# Mutating a nanobody against a biotin carboxyl carrier protein

The target was the biotin carboxyl carrier protein subunit of acetyl-CoA carboxylase from a Bacteroidales bacterium. The site posed a mixed chemical problem: a binder had to cover exposed hydrophobic side chains while accommodating nearby charges of both signs and open backbone groups. All structures and outcomes here were computed predictions, and none was measured.

Target sequence: MEDQFNVNDQEQFVDFVIDNDVYRTTLNKTYKKRKPYEPHNPKKITSFMPGTIQEVFVAPGQEVTATTVLCILEAMKMKNLIFPPYNGVIKAINVTSGQMVPKNFVLIELE

Starting nanobody: QVQLVESGGGLVQPGRSLRLSCAASGYTGPPKLMAWYRQAPGKQRELVASITSRDYIYYADSVKGRFTISRDNGKNTVYLQMNSLKPEDTAVYYCNVNSHNYWGQGTQVTVSS

Structure prediction before any mutation:
């Protein structure tokens, strides 16, 4: 079982366990609340790899659901449909058709 | 003004086929995206298949190999050929264009022995 040790890098030092702390210790003042991983900003829909935006189908103010096709990202010769992670309303669209984007570029923001 | 009219639903036995069609009027050229969604009682509407004006096609995993989407750009019409129907395919089917929030009445598909 193993779980608890990520790492990322804190493990070698931290032998005390507990439940943790650690990331930290030397990091200081970290608590171990096992904080679950949270998305940095769930209202920002980002590209999962570099590619070209083929089409954008939505506009600011539009209500969308997790099954609404927002845009198409062509990456590695594959056309990928981009969906919102949950229902919401479009706040901003930061891309246009034909635009090349790097990985982790904010394509569309939800309110 | 845009209108969407779905047709082709019905009651059929498992294993049989139906072909749905949806005419989209009010457009001056082919829509960039045409799609079929379905909604079963008590469930949220889900995307079944979509096709772009450049013929890129997507299918939900639950229908791959059984359903085929196609479009006729001269008539702004999208079709869904549904083969090997299962009771789990029972739903109201709606077409959609360009991810708009407008939904027509849909067409009921019921697969039952």
């Amino acid at each position: 079982m193993e779980d608890q040790f990520n790492v990322n890098d804190q493990e070698q030092f931290v032998d005390f366990v507990i439940d943790n702390d650690v990331y930290r210790t030397t990091l200081n003042k970290t608590y171990k609340k096992r904080k679950p991983y949270e998305p940095h900003n769930p209202k920002k829909i980002t590209s999962f790899m570099p590619g070209t935006i083929q089409e954008v189908f939505v506009a600011p103010g539009q209500e969308v659901t997790a099954t609404t096709v927002l845009c198409i990202l062509e990456a590695m010769k594959m056309k990928n449909l981009i969906f919102p992670p949950y229902n919401g309303v479009i706040k901003a669209i930061n891309v246009t058709s034909g635009q090349m984007v790097p990985k982790n570029f904010v394509l569309i923001e939800l309110e | 003004q845009v209108q969407l009219v779905e047709s082709g639903g019905g009651l059929v036995q498992p294993g049989r086929s139906l072909r749905l069609s949806c005419a989209a009027s009010g457009y001056t050229g082919p829509p960039k995206l045409m799609a079929w969604y379905r909604q079963a009682p008590g469930k949220q509407r889900e995307l079944v298949a979509s096709i772009t004006s450049r013929d890129y096609i997507y299918y939900a995993d639950s229908v791959k190999g059984r359903f085929t989407i196609s479009r006729d750009n001269g008539k702004n019409t999208v079709y869904l050929q549904m083969n090997s129907l299962k009771p789990e395919d029972t739903a109201v089917y709606y077409c959609n264009v360009n991810s708009h929030n407008y939904w027509g009445q849909g067409t009921q598909v019921t697969v039952s022995s």

Numbering is sequential along each chain and follows no antibody scheme. Every mutation was in the binder.

Initially, binder Lys32 in CDR1 formed a salt bridge with target Glu55, while Leu33 covered target Phe57 and Val69. In CDR2, Tyr56 and Tyr58 rested against target Lys79 and Leu81. In CDR3, Ser99 hydrogen-bonded to target Gln62 and Val69, and Asn101 to target Glu63. Framework residues met target Thr67 and Phe83.

## Leu33 to Tyr, Asn98 to Ser and Ser99 to Val

Predicted affinity for this combination was severely compromised. The variant could not be placed reliably, so its contacts were unknown. Valine lacks the hydroxyl with which Ser99 had bonded to the backbone of target Val69, a possible cause that could not be separated from the other mutations.

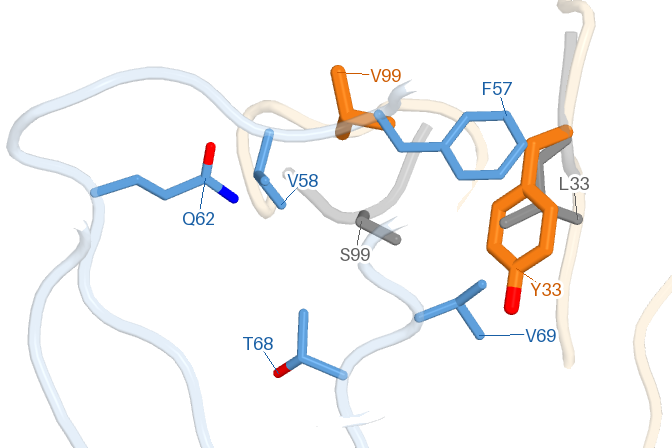
Ser99 to Val and Leu33 to Tyr, overlaid on the earlier pose near target Phe57 and Val69, with old side chains gray, new ones orange and target residues blue. Each close-up shows one of several predicted models, with close polar atoms joined by dashes; the text goes by what most predictions agree on, which may be fewer bonds.

## Tyr56 to Gln

Glutamine at position 56 was predicted to weaken binding. It still lay against target Lys79, but probably covered the lysine's hydrocarbon stem less well than an aromatic ring.

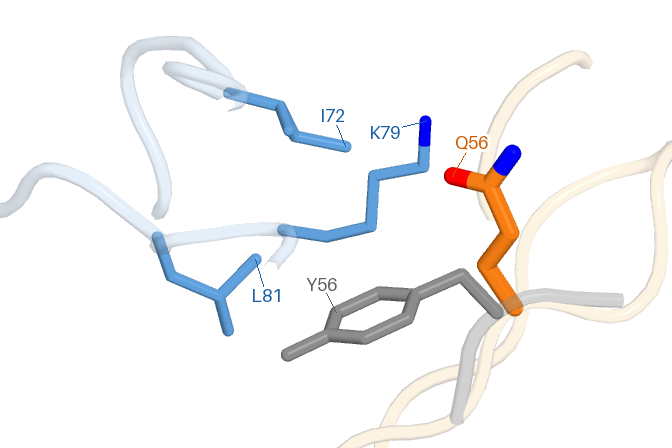
Tyr56 to Gln beside target Ile72, Lys79 and Leu81.

## Tyr56 to Trp

Tryptophan here read as a gain in predicted affinity. Where tyrosine had reached only target Lys79, the larger ring also met Ile72 and Leu81, presumably burying more nonpolar surface. This variant became the running best.

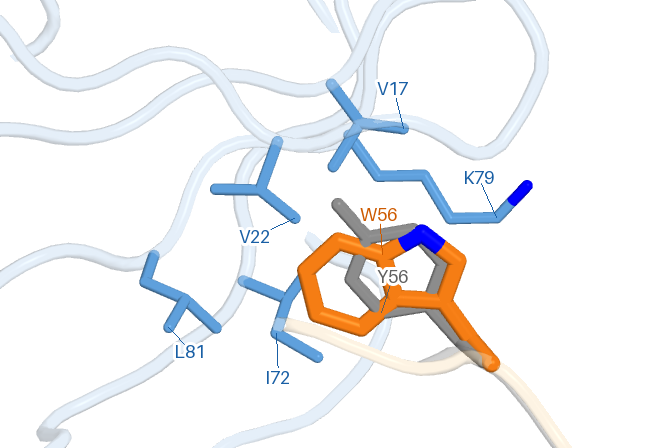
Tyr56 to Trp near target Ile72, Lys79 and Leu81, with the old binder overlaid on the new pose.

## Trp56 to Tyr, Tyr58 to Lys and Ser99 to Ala

Under these mutations, the interface was expected to become much weaker. No dependable binding geometry emerged. The variant undid the tryptophan gain, removed the ring lying against target Leu81 and deleted the binder's Ser99 hydroxyl, and each could have contributed.

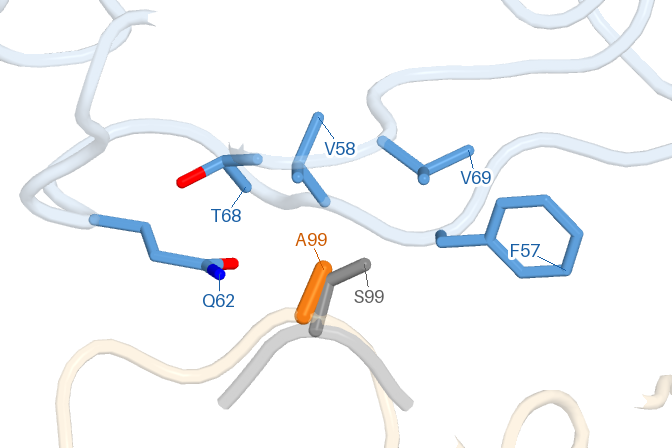
Ser99 to Ala near target Phe57, Gln62 and Val69.

## Ile57 to Val and Asn101 to Leu

Following this pair, modelled binding was sharply reduced. Binder position 57 had no lasting target contact before or after. Asn101 only grazed target Glu63 in the running best, and leucine settled against it. A nonpolar group may have suited that acidic spot poorly, but the contacts did not explain so large a loss.

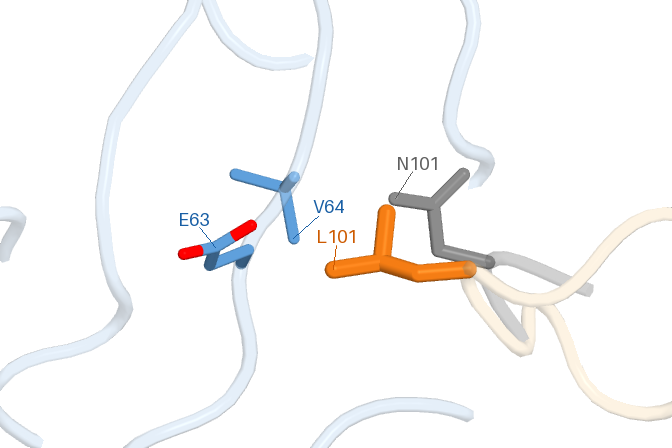
Asn101 to Leu beside target Glu63 and Val64.

## Pro31 to Ile and His100 to Thr

Predicted affinity for this pair improved, and both mutations were carried forward. Binder position 31 still made no persistent contact, and position 100 still only brushed target Gln62. However, binder Asn101 regained its hydrogen bond to the backbone of target Glu63, suggesting an indirect effect on loop shape from either mutation or both.

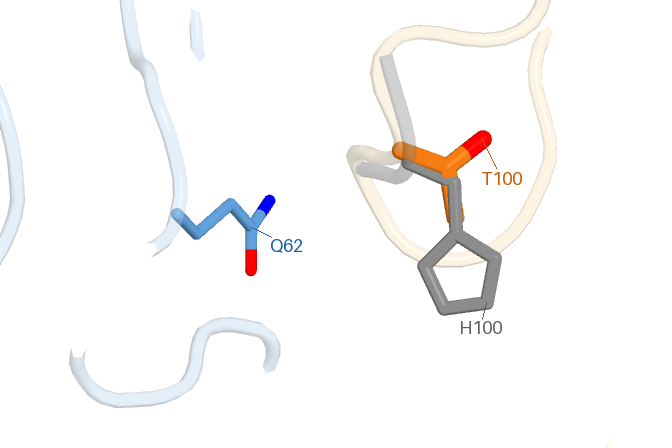
His100 to Thr beside target Gln62.

## Lys32 to Gly, Asn98 to Asp and Asn101 to His

Together, these mutations were predicted to weaken binding greatly. Glycine gave up the lysine's packing against target Phe57, and histidine lost the hydrogen bond to target Glu63. Aspartate, like the asparagine it replaced, hardly reached target Phe57. Either lost interaction, or the new charge, might have been responsible.

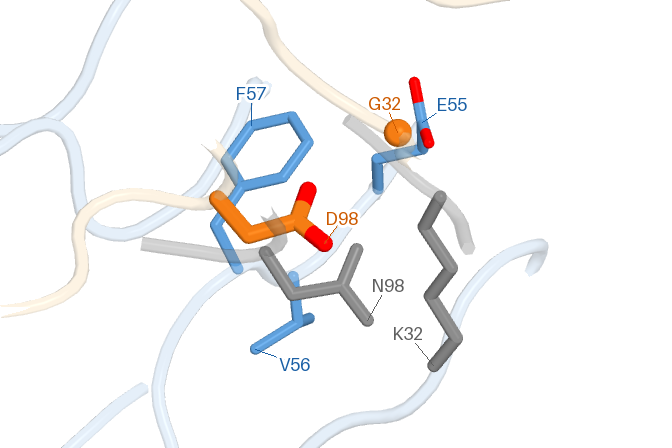
Lys32 to Gly and Asn98 to Asp near target Glu55 and Phe57.

## Lys32 to Tyr, Thr52 to Val and Ser53 to Asn

This set read as a large loss in predicted affinity. Binder position 32 shifted from target Phe57 to Glu55, now without a positive charge to complement the acid. Valine drew closer to target Ile72, while binder position 53 stayed uninvolved. Losing the lysine plausibly outweighed the added packing, though no variant isolated it.

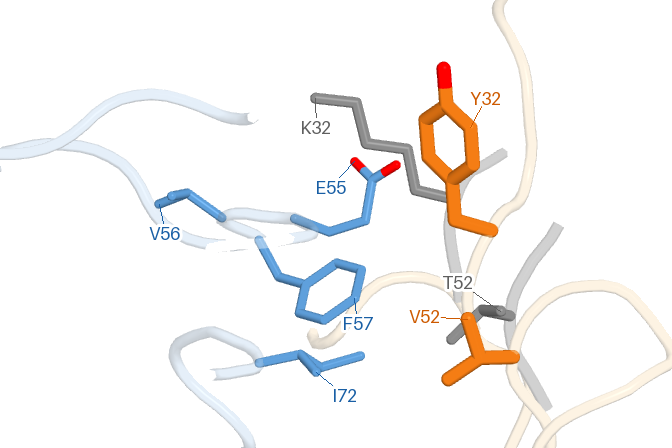
Lys32 to Tyr and Thr52 to Val near target Glu55, Phe57 and Ile72.

## Thr52 to Asp, Arg54 to Asp and Thr100 to Asp

With these aspartates, the interface was expected to become stronger. Binder positions 52 and 54, previously marginal, each formed a salt bridge with target Lys79, while position 100 remained at the fringe of target Gln62. Charge pairing was the likeliest benefit, apparently enough to offset binder Trp56 losing contact with target Ile72. All three mutations entered the running best.

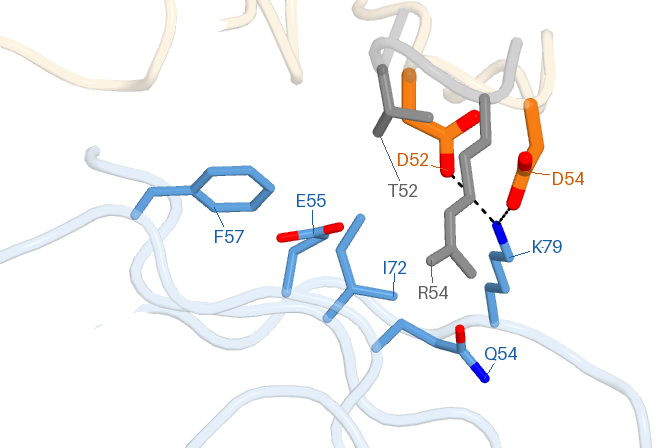
Thr52 to Asp and Arg54 to Asp near target Glu55, Ile72 and Lys79.

## Asp100 to Gln

Following the change to glutamine, modelled binding was essentially unaltered. A glancing contact with target Gln62 gave way to a hydrogen bond with the backbone of target Phe57. That bond may only have repaid the cost of displacing water, and the binder kept Asp100.

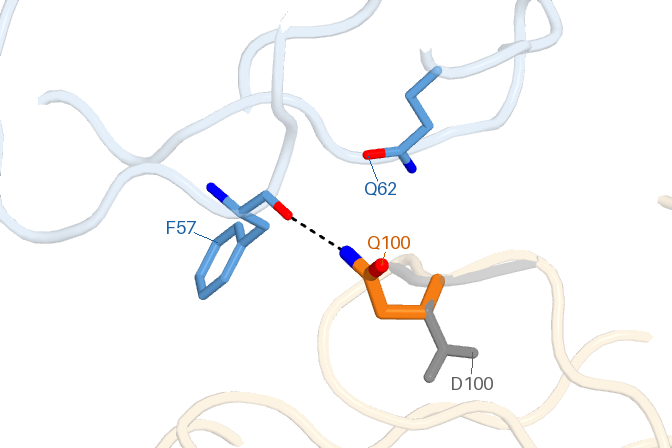
Asp100 to Gln near target Phe57 and Gln62.

## Asn98 to Val

Predicted affinity for this single mutation was severely compromised. Valine pressed against target Phe57, which asparagine had only skimmed, and binder Ser99 also met that ring. But binder Leu33 lost target Val69, Tyr37 lost its packing against target Thr67, and the Ser99 backbone lost its bond to target Gln62. The local gain seemed to unseat the wider interface.

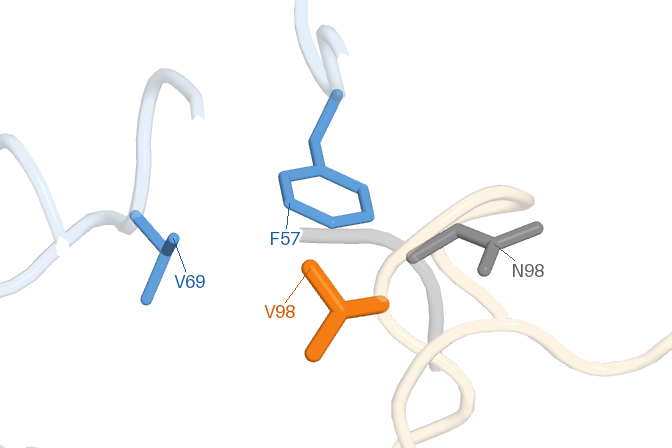
Asn98 to Val beside target Phe57 and Val69.

## Asn98 to Tyr and Ser99 to Thr

This pair was predicted to weaken binding substantially. Tyrosine covered target Phe57 and Val69, but threonine, despite its hydroxyl, kept none of the serine's hydrogen bonds. Binder Asn101 also lost its bond to target Glu63. Extra bulk at either position may have displaced CDR3.

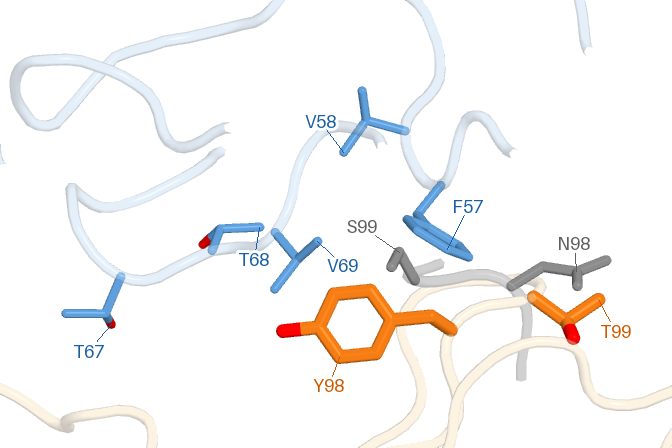
Asn98 to Tyr and Ser99 to Thr near target Phe57, Thr68 and Val69.

## Trp56 to Lys, Tyr58 to Ile and Ser99 to Gln

These mutations read as a large loss in predicted affinity. The modelled complex was too uncertain to assign contacts. Plausible liabilities included removing the aromatic cover over target Lys79 and Leu81, bringing a like charge toward that lysine, and lengthening the binder's small side chain at position 99.

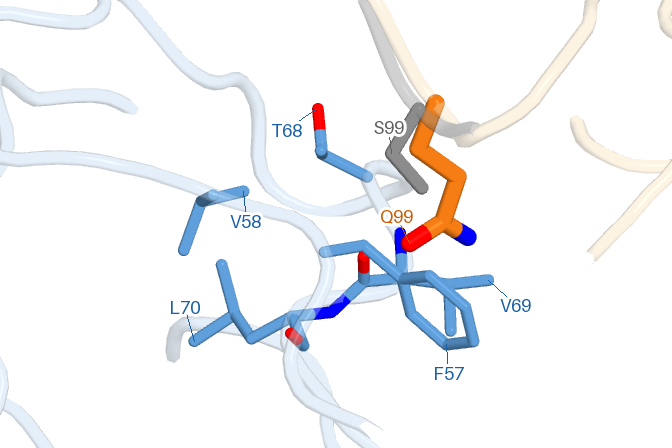
Ser99 to Gln, overlaid on the earlier pose near target Phe57, Thr68 and Val69.

## Leu33 to Phe

With phenylalanine at position 33, the interface was expected to be about as strong as before. The ring kept the contacts with target Phe57 and Val69 and added Ile72 and Leu81. The contacts did not explain why this brought no benefit, and leucine stayed.

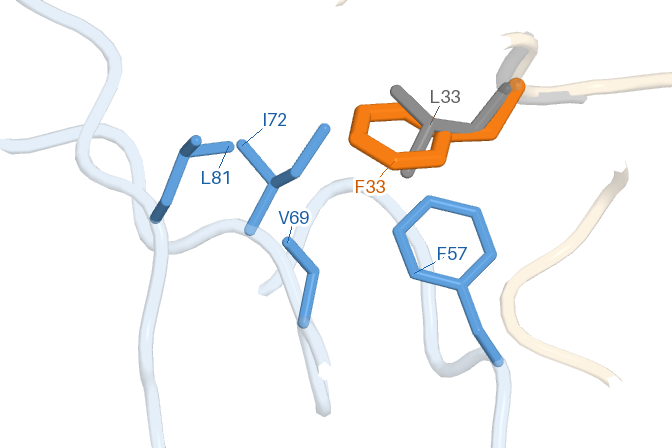
Leu33 to Phe among target Phe57, Val69, Ile72 and Leu81, with the old binder overlaid on the new pose.

## Leu33 to Trp

Following the change to tryptophan, computed binding was about the same. It covered target Phe57 and Val69 as leucine had, and binder Ser99 gained contact with target Phe57. Leucine apparently supplied enough hydrophobic surface already, and it was retained.

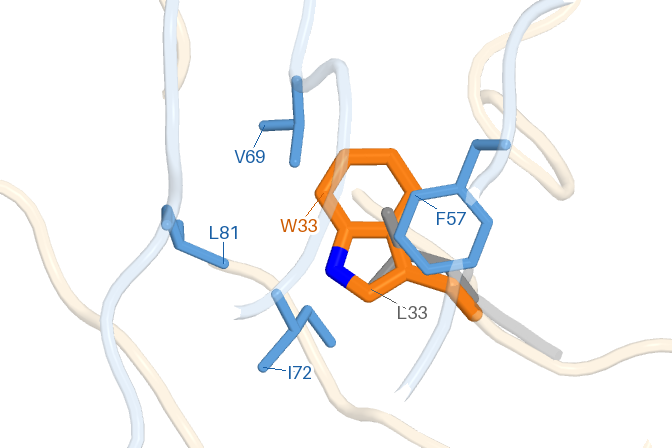
Leu33 to Trp among target Phe57, Val69, Ile72 and Leu81.

## Tyr58 to Leu

Predicted affinity with leucine at position 58 was compromised. Both side chains lay against target Leu81, so the difference may have come from fit, with a broad ring covering that residue better than a shorter, branched chain.

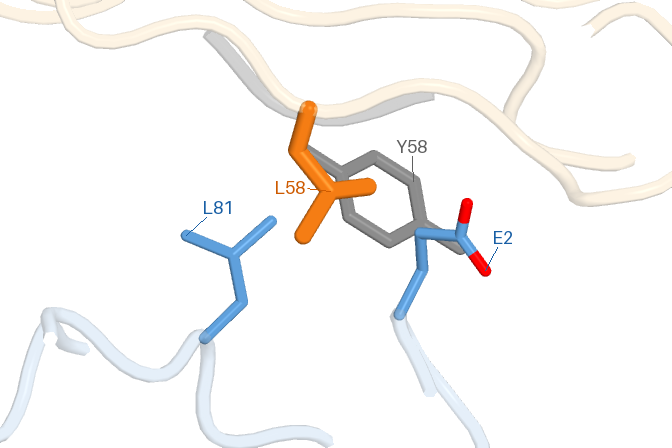
Tyr58 to Leu near target Glu2 and Leu81.

## Asp54 to Pro and Asn98 to Phe

These mutations were predicted to weaken binding greatly. No trustworthy placement was found. Proline removed a carboxylate that had paired with target Lys79 and could have distorted CDR2, while phenylalanine replaced the small polar residue beside target Phe57. Their effects could not be separated.

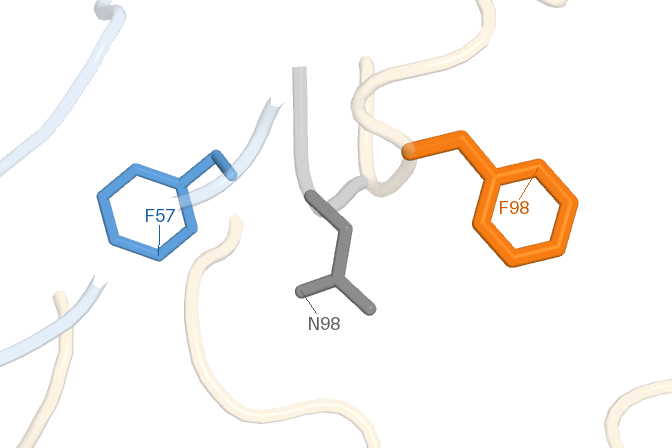
Asn98 to Phe, overlaid on the earlier pose beside target Phe57.

## The resulting design

The best design overall was the variant that introduced the aspartates, and it was predicted to bind far better than the start. Its net mutations were Pro31 to Ile, Thr52 to Asp, Arg54 to Asp, Tyr56 to Trp and His100 to Asp.

Final nanobody: QVQLVESGGGLVQPGRSLRLSCAASGYTGPIKLMAWYRQAPGKQRELVASIDSDDWIYYADSVKGRFTISRDNGKNTVYLQMNSLKPEDTAVYYCNVNSDNYWGQGTQVTVSS

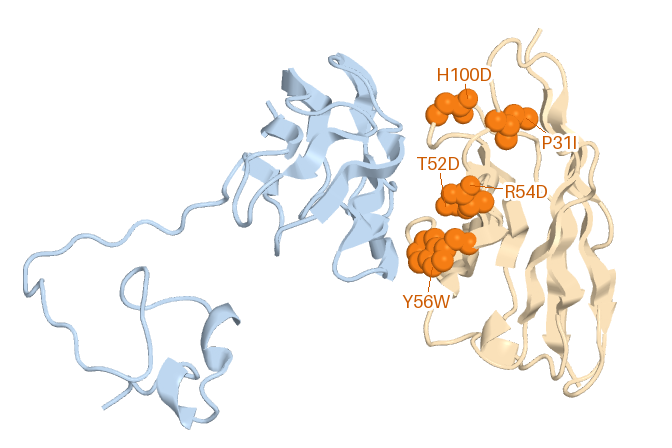
The final complex, with the target pale blue, the binder pale orange and side chains that differ from the start as orange spheres.

## What this target wants from a binder

The predictions favored aromatic and acidic side chains in CDR2, around target Lys79 and Leu81. Single mutations supported tryptophan at binder position 56 and tyrosine over leucine at 58. Aspartates at binder positions 52 and 54 paired with the lysine, although their benefit was seen only within a combined change.

Over target Phe57 and Val69, binder position 33 accepted leucine, phenylalanine or tryptophan, with no reward for size. Binder Lys32 complemented target Glu55, and the combinations that replaced it fared poorly. Framework Tyr37 and Arg45 held target Thr67, and Leu47 covered target Phe83, but these were never varied.

In CDR3, the predictions favored keeping the small polar residues Asn98, Ser99 and Asn101, the latter two bonded to the target's backbone, whereas position 100 tolerated change. Every variant that replaced one of the three fared far worse, though only Asn98 was mutated alone. Above all, the predictions argued against adding hydrophobic bulk to this loop at the expense of its hydrogen bonds, even where a residue seemed to make little contact.